The binder covers a patch of an anti-sigma factor antagonist from an unclassified Micromonospora, where an exposed helix runs into a short loop and a strand. The binder is an antibody Fv, made of a heavy-chain and a light-chain variable domain. All structures and outcomes described here come from computation, and none has been measured.

Target sequence: MEHSGERFHVVTDVHDHMVELRPVGEIDIASVAAFRAALWAAPARPVLRVDLSGVRLLSAAGVRALVATHLRVRARGGELVLTDPDPVVARVLRVTGLHRVLPVRCSDRAPALAGHTRELVACAA

Starting design: VH: EVQLQESGPGLVQPSQSLSITCTVSGFSRNILIVHWVRQSPGKGLEWLGVILDDGETYYNAAFISRLSISKDNSKSQVFFKMNSLQTNDTAIYFCVRNGRFTGAFEYWGQGTLVTVSA VL: DVLMTQTPLSLPVSLGDQASISCRSSQTLLLSSGNTYLEWYLQKPGQSPKLLIYKVSNRASGVPDRFSGSGSGTDFTLKISRVEAADLGVYYCFQGLTPPYTFGGGTKLEIK

Predicted starting complex, target first:
Amino acid sequence: MEHSGERFHVVTDVHDHMVELRPVGEIDIASVAAFRAALWAAPARPVLRVDLSGVRLLSAAGVRALVATHLRVRARGGELVLTDPDPVVARVLRVTGLHRVLPVRCSDRAPALAGHTRELVACAA
Amino acid sequence: EVQLQESGPGLVQPSQSLSITCTVSGFSRNILIVHWVRQSPGKGLEWLGVILDDGETYYNAAFISRLSISKDNSKSQVFFKMNSLQTNDTAIYFCVRNGRFTGAFEYWGQGTLVTVSA
Amino acid sequence: DVLMTQTPLSLPVSLGDQASISCRSSQTLLLSSGNTYLEWYLQKPGQSPKLLIYKVSNRASGVPDRFSGSGSGTDFTLKISRVEAADLGVYYCFQGLTPPYTFGGGTKLEIK
């Protein structure tokens, strides 16, 4: 895809036990509908992982979309997990309290980040 | 201040269908996910099923052959229907919603007693 | 299905006593995330159940700090440090991990 870095998009990987969504860009008024659509369209699996490493901005509308998805996924017996927020996004998760509701992890590629603390830690970009 | 209220028939004869309406009010109704739970002397509290905000349903396997849940988003109403009632279906039926932060059953209706007798 | 077993079935106490209620699940409730969706509810006569504790040990809004939950894996405990008359009723544990979601059989807390 050769579009410039201004276009919001979501990369989806479906596995037997997990769906991974990787939103890329800013989640704001202009893009939140596309983000909600991707969350809604994700096939049901025991884990829905949202990789935030490509997200530069998370608006209040984006937080509300994550809350709605959390409730839907929990209602069917699954779990929503957030990974790799940068410092800006991590602060939004902390200020809204969403980090106390959902698992937030620094994945890697580096397993030493098996973050099991409730204190939210920003992940390296 | 989420509120739920069940409206049901009270008395039902065996083999008939049960229909209960749950009316939901409050400021968080844009996420309309509703669970159904019943309470009977023989089995205690039993989770029956759930309807999600997009209309998808999941049922307890013990009831799946005779249970149907639907909703009308414009009226904030959820409809519970169970066919082929027997006397052991006598119970208080509740509609229930999750708390936003807890994810647990924070909001319960008052319950409606359904008695199944000949 | 996950079976939730509560003990005791009836727990007579004097006001001011500590009360302890046990709940065991037939399989682990621990997820790979570290979360455990184990909840406690109190139902008073003529009322709907009311959430007391979620995720093992977190008190719901308005629940006094004399209520505490603990446990892990398959074994869970609810403690009430100083029983008051308002605490009387039936306590249920509940697993919200996997459908069908299931309740324990209940523990009636009552005055001696």
């Amino acid at each position: 895809m050769e579009h410039s870095g201004e276009r919001f998009h979501v990369v989806t990987d479906v596995h037997d036990h997990m769906v991974e969504l990787r939103p890329v860009g800013e989640i704001d008024i202009a893009s939140v509908a596309a983000f909600r659509a991707a969350l809604w369209a994700a096939p049901a699996r025991p884990v829905l992982r949202v990789d935030l490493s490509g997200v530069r901005l998370l608006s209040a509308a984006g937080v509300r979309a994550l809350v709605a998805t959390h409730l839907r996924v929990r209602a069917r017996g699954g779990e929503l997990v957030l990974t790799d927020p940068d410092p800006v996004v991590a602060r939004v998760l902390r200020v809204t309290g969403l980090h106390r509701v959902l698992p937030v992890r620094c994945s890697d590629r580096a397993p030493a980040l098996a973050g099991h603390t409730r204190e939210l830690v920003a992940c390296a970009a | 201040e989420v509120q739920l209220q069940e409206s049901g028939p009270g008395l039902v004869q065996p083999s008939q269908s049960l229909s209960i309406t749950c009316t939901v009010s409050g400021f968080s109704r844009n996420i309309l996910i509703v669970h159904w739970v019943r309470q009977s002397p023989g089995k205690g509290l039993e989770w029956l099923g759930v309807i999600l905000d997009d209309g998808e349903t999941y049922y307890n396997a013990a009831f799946i052959s005779r249970l149907s849940i639907s909703k009308d988003n414009s009226k904030s109403q959820v409809f519970f229907k169970m066919n082929s009632l027997q006397t052991n279906d006598t119970a208080i039926y509740f509609c229930v919603r999750n708390g936003r932060f807890t994810g647990a059953f924070e909001y319960w209706g008052q319950g409606t007693l359904v008695t199944v007798s000949a | 299905d996950v079976l939730m077993t509560q003990t005791p079935l009836s727990l007579p106490v004097s006001l001011g006593d500590q009360a302890s209620i046990s709940c065991r699940s037939s399989q682990t409730l621990l997820l790979s995330s570290g979360n455990t969706y184990l909840e406690w509810y109190l139902q008073k006569p003529g009322q709907s159940p009311k959430l007391l504790i979620y995720k093992v040990s977190n008190r719901a809004s308005g629940v006094p700090d004399r209520f505490s939950g603990s446990g892990s894996g398959t074994d869970f405990t609810l403690k009430i440090s100083r029983v008051e008359a308002a605490d009387l009723g039936v306590y249920y544990c509940f697993q919200g991990l996997t459908p069908p979601y299931t309740f324990g059989g209940g523990t009636k807390l009552e005055i001696k």

Numbering runs sequentially along each chain, not by an antibody scheme. Binder residues are marked heavy-chain or light-chain, and unmarked residues belong to the target. At the outset, the heavy chain lies against A68, L71, R72, A75 and R76, while the light chain meets R74, G77, E79 and P103. Each candidate is built on the incumbent, the best design so far, and compared with it.

What happens with heavy-chain E56G + light-chain N35S + light-chain G96T?

Prediction: The modelled interaction gets stronger, and this candidate becomes the incumbent. In CDR-L3, threonine keeps the backbone hydrogen bond that glycine makes to R74 and adds another to the same residue. In CDR-L1, serine bonds to E79 just as asparagine does. Heavy-chain position 56 has no consistent target contact either way, and light-chain Y101 stops packing against A75. The added bond is a plausible cause, but the three changes are not tested separately.

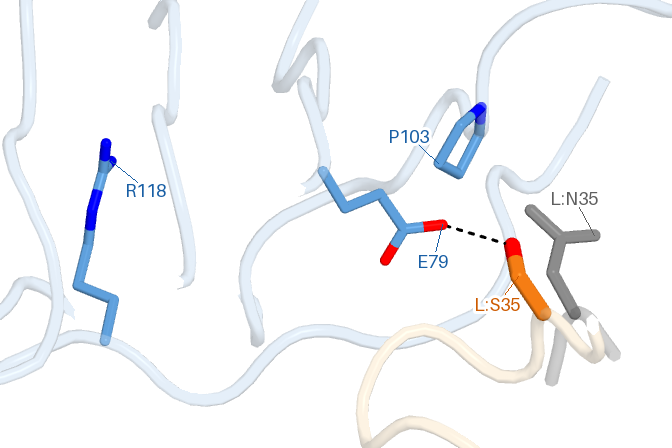
Light-chain N35S is shown near E79, P103 and R118, with the old side chain gray, the new one orange and target residues blue. Throughout, dashed lines are the polar contacts of just the one model drawn; a bond that most other predictions lack is treated as absent in the text.

How does light-chain S33Q fare?

Prediction: Predicted affinity is much lower, so serine stays. This CDR-L1 serine hydrogen-bonds to E79 and rests against P103. The longer glutamine gives up both contacts, reaching V47 and V81 and making a backbone hydrogen bond to R105, while light-chain Y101 regains A75. A polar amide may be a poor partner for two valines, and a poor exchange for the lost contacts.

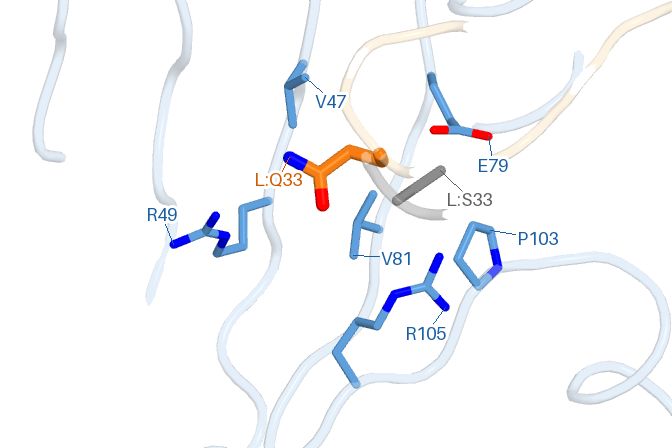
Light-chain S33Q is shown with V47, R49, E79, V81, P103 and R105.

What does heavy-chain I33W do?

Prediction: This candidate falls far behind in the prediction and is dropped. The CDR-H1 isoleucine lies against L71 and R72 on the helix. With tryptophan, the model finds no reliable placement for the binder, so there are no new contacts to interpret. The large ring may simply not fit.

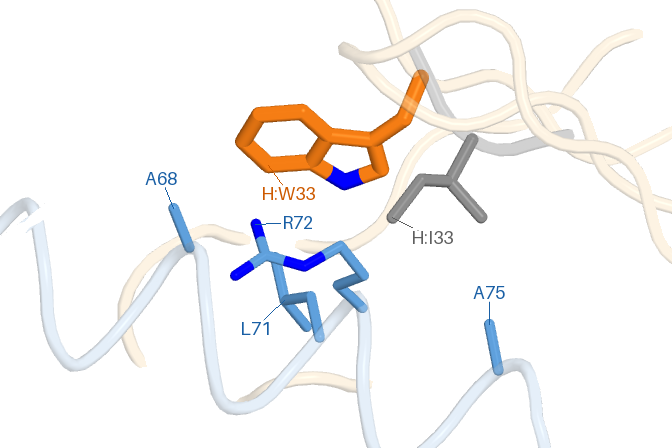
Heavy-chain I33W is shown beside A68, L71, R72 and A75.

And light-chain Y101W?

Prediction: The modelled interaction is about as strong as before, and the incumbent stands. The CDR-L3 tyrosine hydrogen-bonds to the backbone of R74, A75 and G77, at the end of the helix. Tryptophan replaces those bonds with packing against R74 and A75, apparently an even trade.

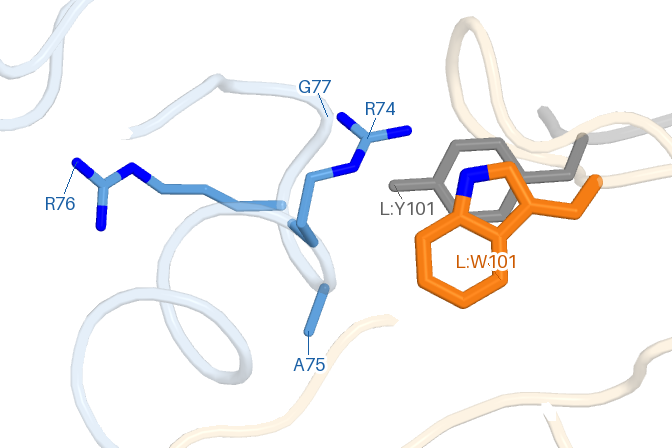
Light-chain Y101W is shown with R74, A75, R76 and G77.

What is the effect of heavy-chain I33M?

Prediction: The candidate draws level in silico, and isoleucine is retained. Methionine keeps the contact with L71 but not with R72. A flexible hydrophobic side chain of similar size seems to serve about equally well.

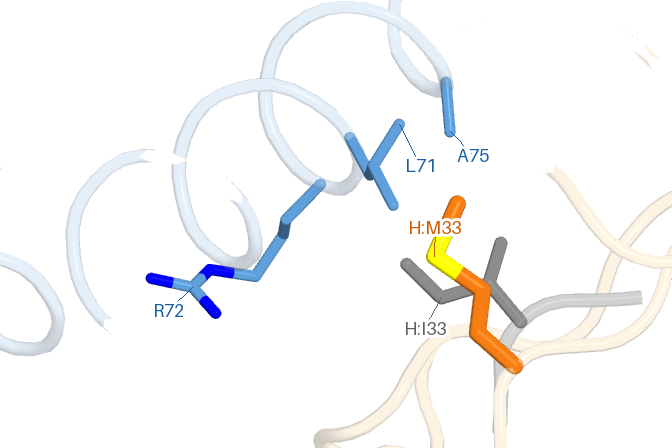
Heavy-chain I33M is shown near L71, R72 and A75.

Where does light-chain S33T leave the design?

Prediction: It is less likely to bind, by the model, and the change is set aside. Threonine preserves the hydrogen bond to E79, packs against E79 and V81, and makes a backbone hydrogen bond to R105. Like glutamine, it loses P103. That shared loss may matter, though the contacts alone do not settle it.

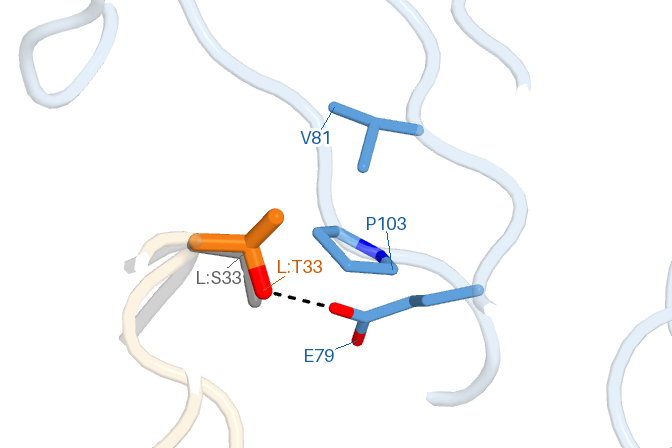
Light-chain S33T is shown with E79, V81 and P103.

How does light-chain P99Q + Y101W compare?

Prediction: The pair comes out ahead in the prediction, and both changes are carried forward. Glutamine exchanges proline's packing on R76 for a hydrogen bond to the backbone of A75, while tryptophan again lies against R74 and A75. Heavy-chain V50 now touches A75, and light-chain L31 eases away from E79. Since tryptophan alone is neutral, the gain points to glutamine, by itself or in partnership. Its amide may restore some of the backbone bonding that tyrosine supplies.

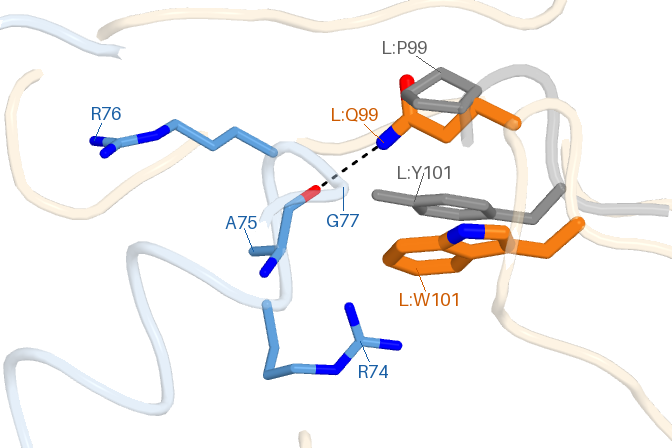
Light-chain P99Q + Y101W is shown with R74, A75, R76 and G77.

What follows from heavy-chain D54K + light-chain Q99M?

Prediction: The modelled interaction gets much weaker, and neither change is kept. In CDR-H2, lysine retains aspartate's packing on W40 and adds a hydrogen bond to its backbone. Methionine packs against R76 but cannot make glutamine's bond to A75. The binder shifts, and heavy-chain R100 loses V67. The missing bond could be responsible, as could a positive charge brought near an arginine-rich helix.

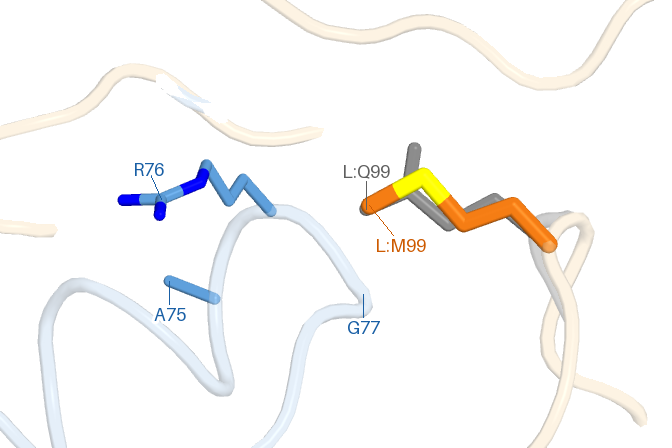
Light-chain Q99M is shown beside A75, R76 and G77.

What about light-chain L31S?

Prediction: Predicted affinity is higher, making this the new incumbent. Leucine only grazes E79, whereas serine hydrogen-bonds to it. Light-chain S35 loses its own bond to E79, so the glutamate effectively changes partners. A small hydroxyl probably suits the edge of a carboxylate better than a hydrophobic side chain does.

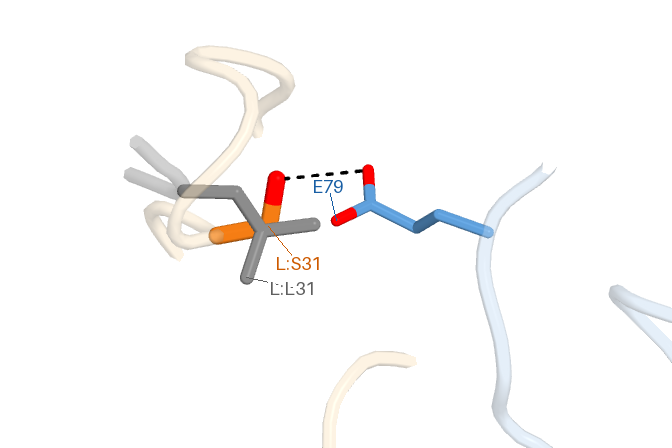
Light-chain L31S is shown next to E79.

How does the model treat heavy-chain I33S?

Prediction: This candidate underperforms badly in silico, so isoleucine remains. Serine scarcely reaches L71 and no longer packs on R72. Heavy-chain N98 picks up L71, but heavy-chain F101 loses L98 and V101, and light-chain S33 loses P103. Taken with the tryptophan and methionine results, this suggests that the position needs a medium-sized hydrophobic side chain to seat the binder on the helix.

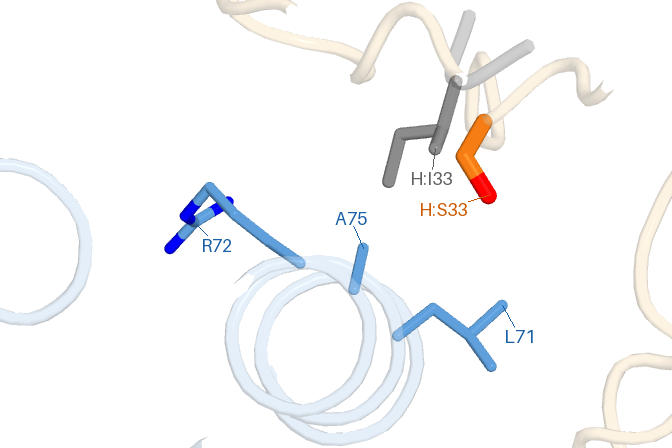
Heavy-chain I33S is shown with L71, R72 and A75.

What comes of heavy-chain T102V + light-chain S33F?

Prediction: By the model, this candidate is more likely to bind, and it takes over as incumbent. Phenylalanine forfeits serine's hydrogen bond to E79 but keeps P103 and spreads across V47, E79, V81 and L120. The CDR-H3 valine just brushes L71, where threonine has no lasting contact. Heavy-chain I33 gains A75, heavy-chain L52 gains R76, and light-chain K55 bonds to the backbone of R100, while heavy-chain F101 loses L98 and V101. An aromatic ring should cover this largely hydrophobic patch better than glutamine or threonine can, making it the likelier contributor, although neither change is tested alone.

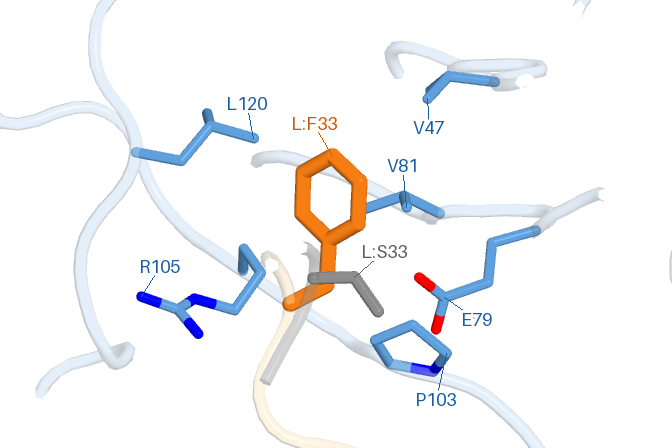
Light-chain S33F is shown among V47, E79, V81, P103, R105 and L120.

What happens with light-chain F33N + Q99V?

Prediction: Predicted affinity is far lower, and the incumbent is unchanged. No dependable arrangement of the complex emerges. Asparagine removes the ring that covers the patch around V81, and valine removes the amide that bonds to A75. Either loss, or both, could explain the result.

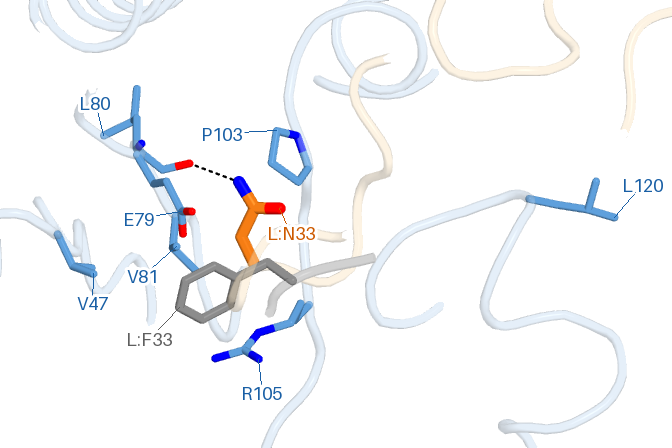
Light-chain F33N is shown with V47, E79, L80, V81, P103, R105 and L120.

How does heavy-chain R100K fare?

Prediction: The two designs are roughly tied in the prediction, and arginine stays. Both side chains barely reach V67 and L71 from CDR-H3, and heavy-chain D54 loses its contact with R72. Swapping one positive residue for another seems to matter little at this marginal position.

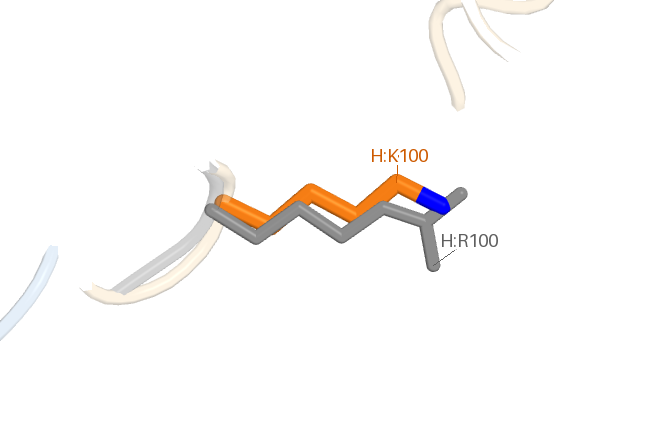
Heavy-chain R100K is shown with no target residue close enough to be drawn.

What does heavy-chain Y58I + light-chain S31N + light-chain S35N do?

Prediction: The candidate underperforms in silico and is not adopted. In CDR-H2, isoleucine touches A75 as well as tyrosine's partner, R76. Both asparagines hydrogen-bond to E79, where only light-chain S31 does in the incumbent. Heavy-chain D54 gains a salt bridge to R76, and heavy-chain F101 reaches V63. However, heavy-chain I33 loses R72 and A75, and heavy-chain H35 loses A75. Looser packing on the helix may outweigh the new polar contacts, but no single change can be blamed.

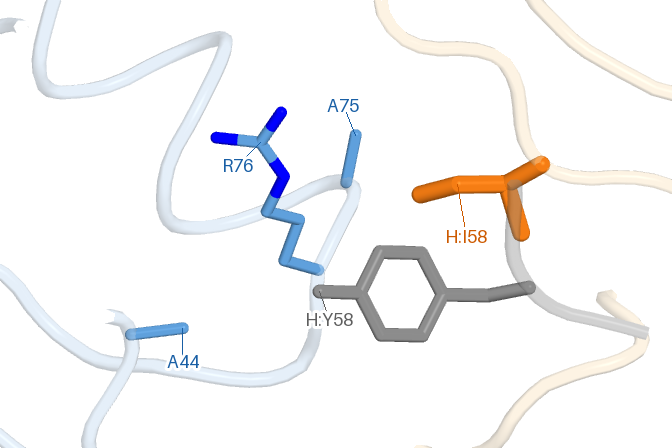
Heavy-chain Y58I is shown near A44, A75 and R76.

The best design overall carries heavy-chain E56G + T102V and light-chain L31S + S33F + N35S + G96T + P99Q + Y101W. It comes out far ahead of the start in the prediction, with a confidently modelled interface.

Final design: VH: EVQLQESGPGLVQPSQSLSITCTVSGFSRNILIVHWVRQSPGKGLEWLGVILDDGGTYYNAAFISRLSISKDNSKSQVFFKMNSLQTNDTAIYFCVRNGRFVGAFEYWGQGTLVTVSA VL: DVLMTQTPLSLPVSLGDQASISCRSSQTLLSSFGSTYLEWYLQKPGQSPKLLIYKVSNRASGVPDRFSGSGSGTDFTLKISRVEAADLGVYYCFQTLTQPWTFGGGTKLEIK

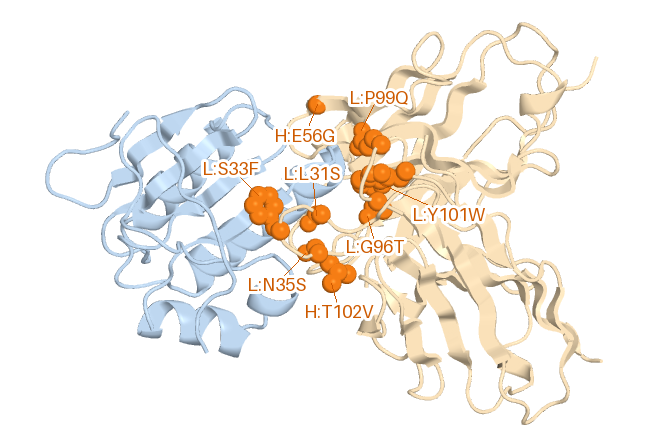
The whole final complex is shown with the target pale blue, the binder pale orange and side chains that differ from the start as orange spheres.

On the helix, the predictions favor a medium-sized hydrophobic residue, isoleucine or methionine, at heavy-chain position 33 against L71. Around it, heavy-chain H35, V50, L52 and Y58 cover A75 and R76, and heavy-chain D53 forms a salt bridge with R72, though these are not varied individually. At the end of the helix, the favored combination is light-chain T96 bonding to R74, light-chain Q99 bonding to the backbone of A75, and light-chain W101 packing against both. E79 is well served by a small hydrogen-bond donor at light-chain position 31, and the patch of V47, V81, P103 and L120 by phenylalanine at light-chain position 33.

The predictions argue against tryptophan or serine at heavy-chain position 33, and against glutamine or threonine at light-chain position 33. More tentatively, because these come only in combinations, they discourage asparagine there too, methionine or valine at light-chain position 99, and lysine at heavy-chain position 54. Extra hydrogen bonds do not appear to be worth loosening the packing on the helix.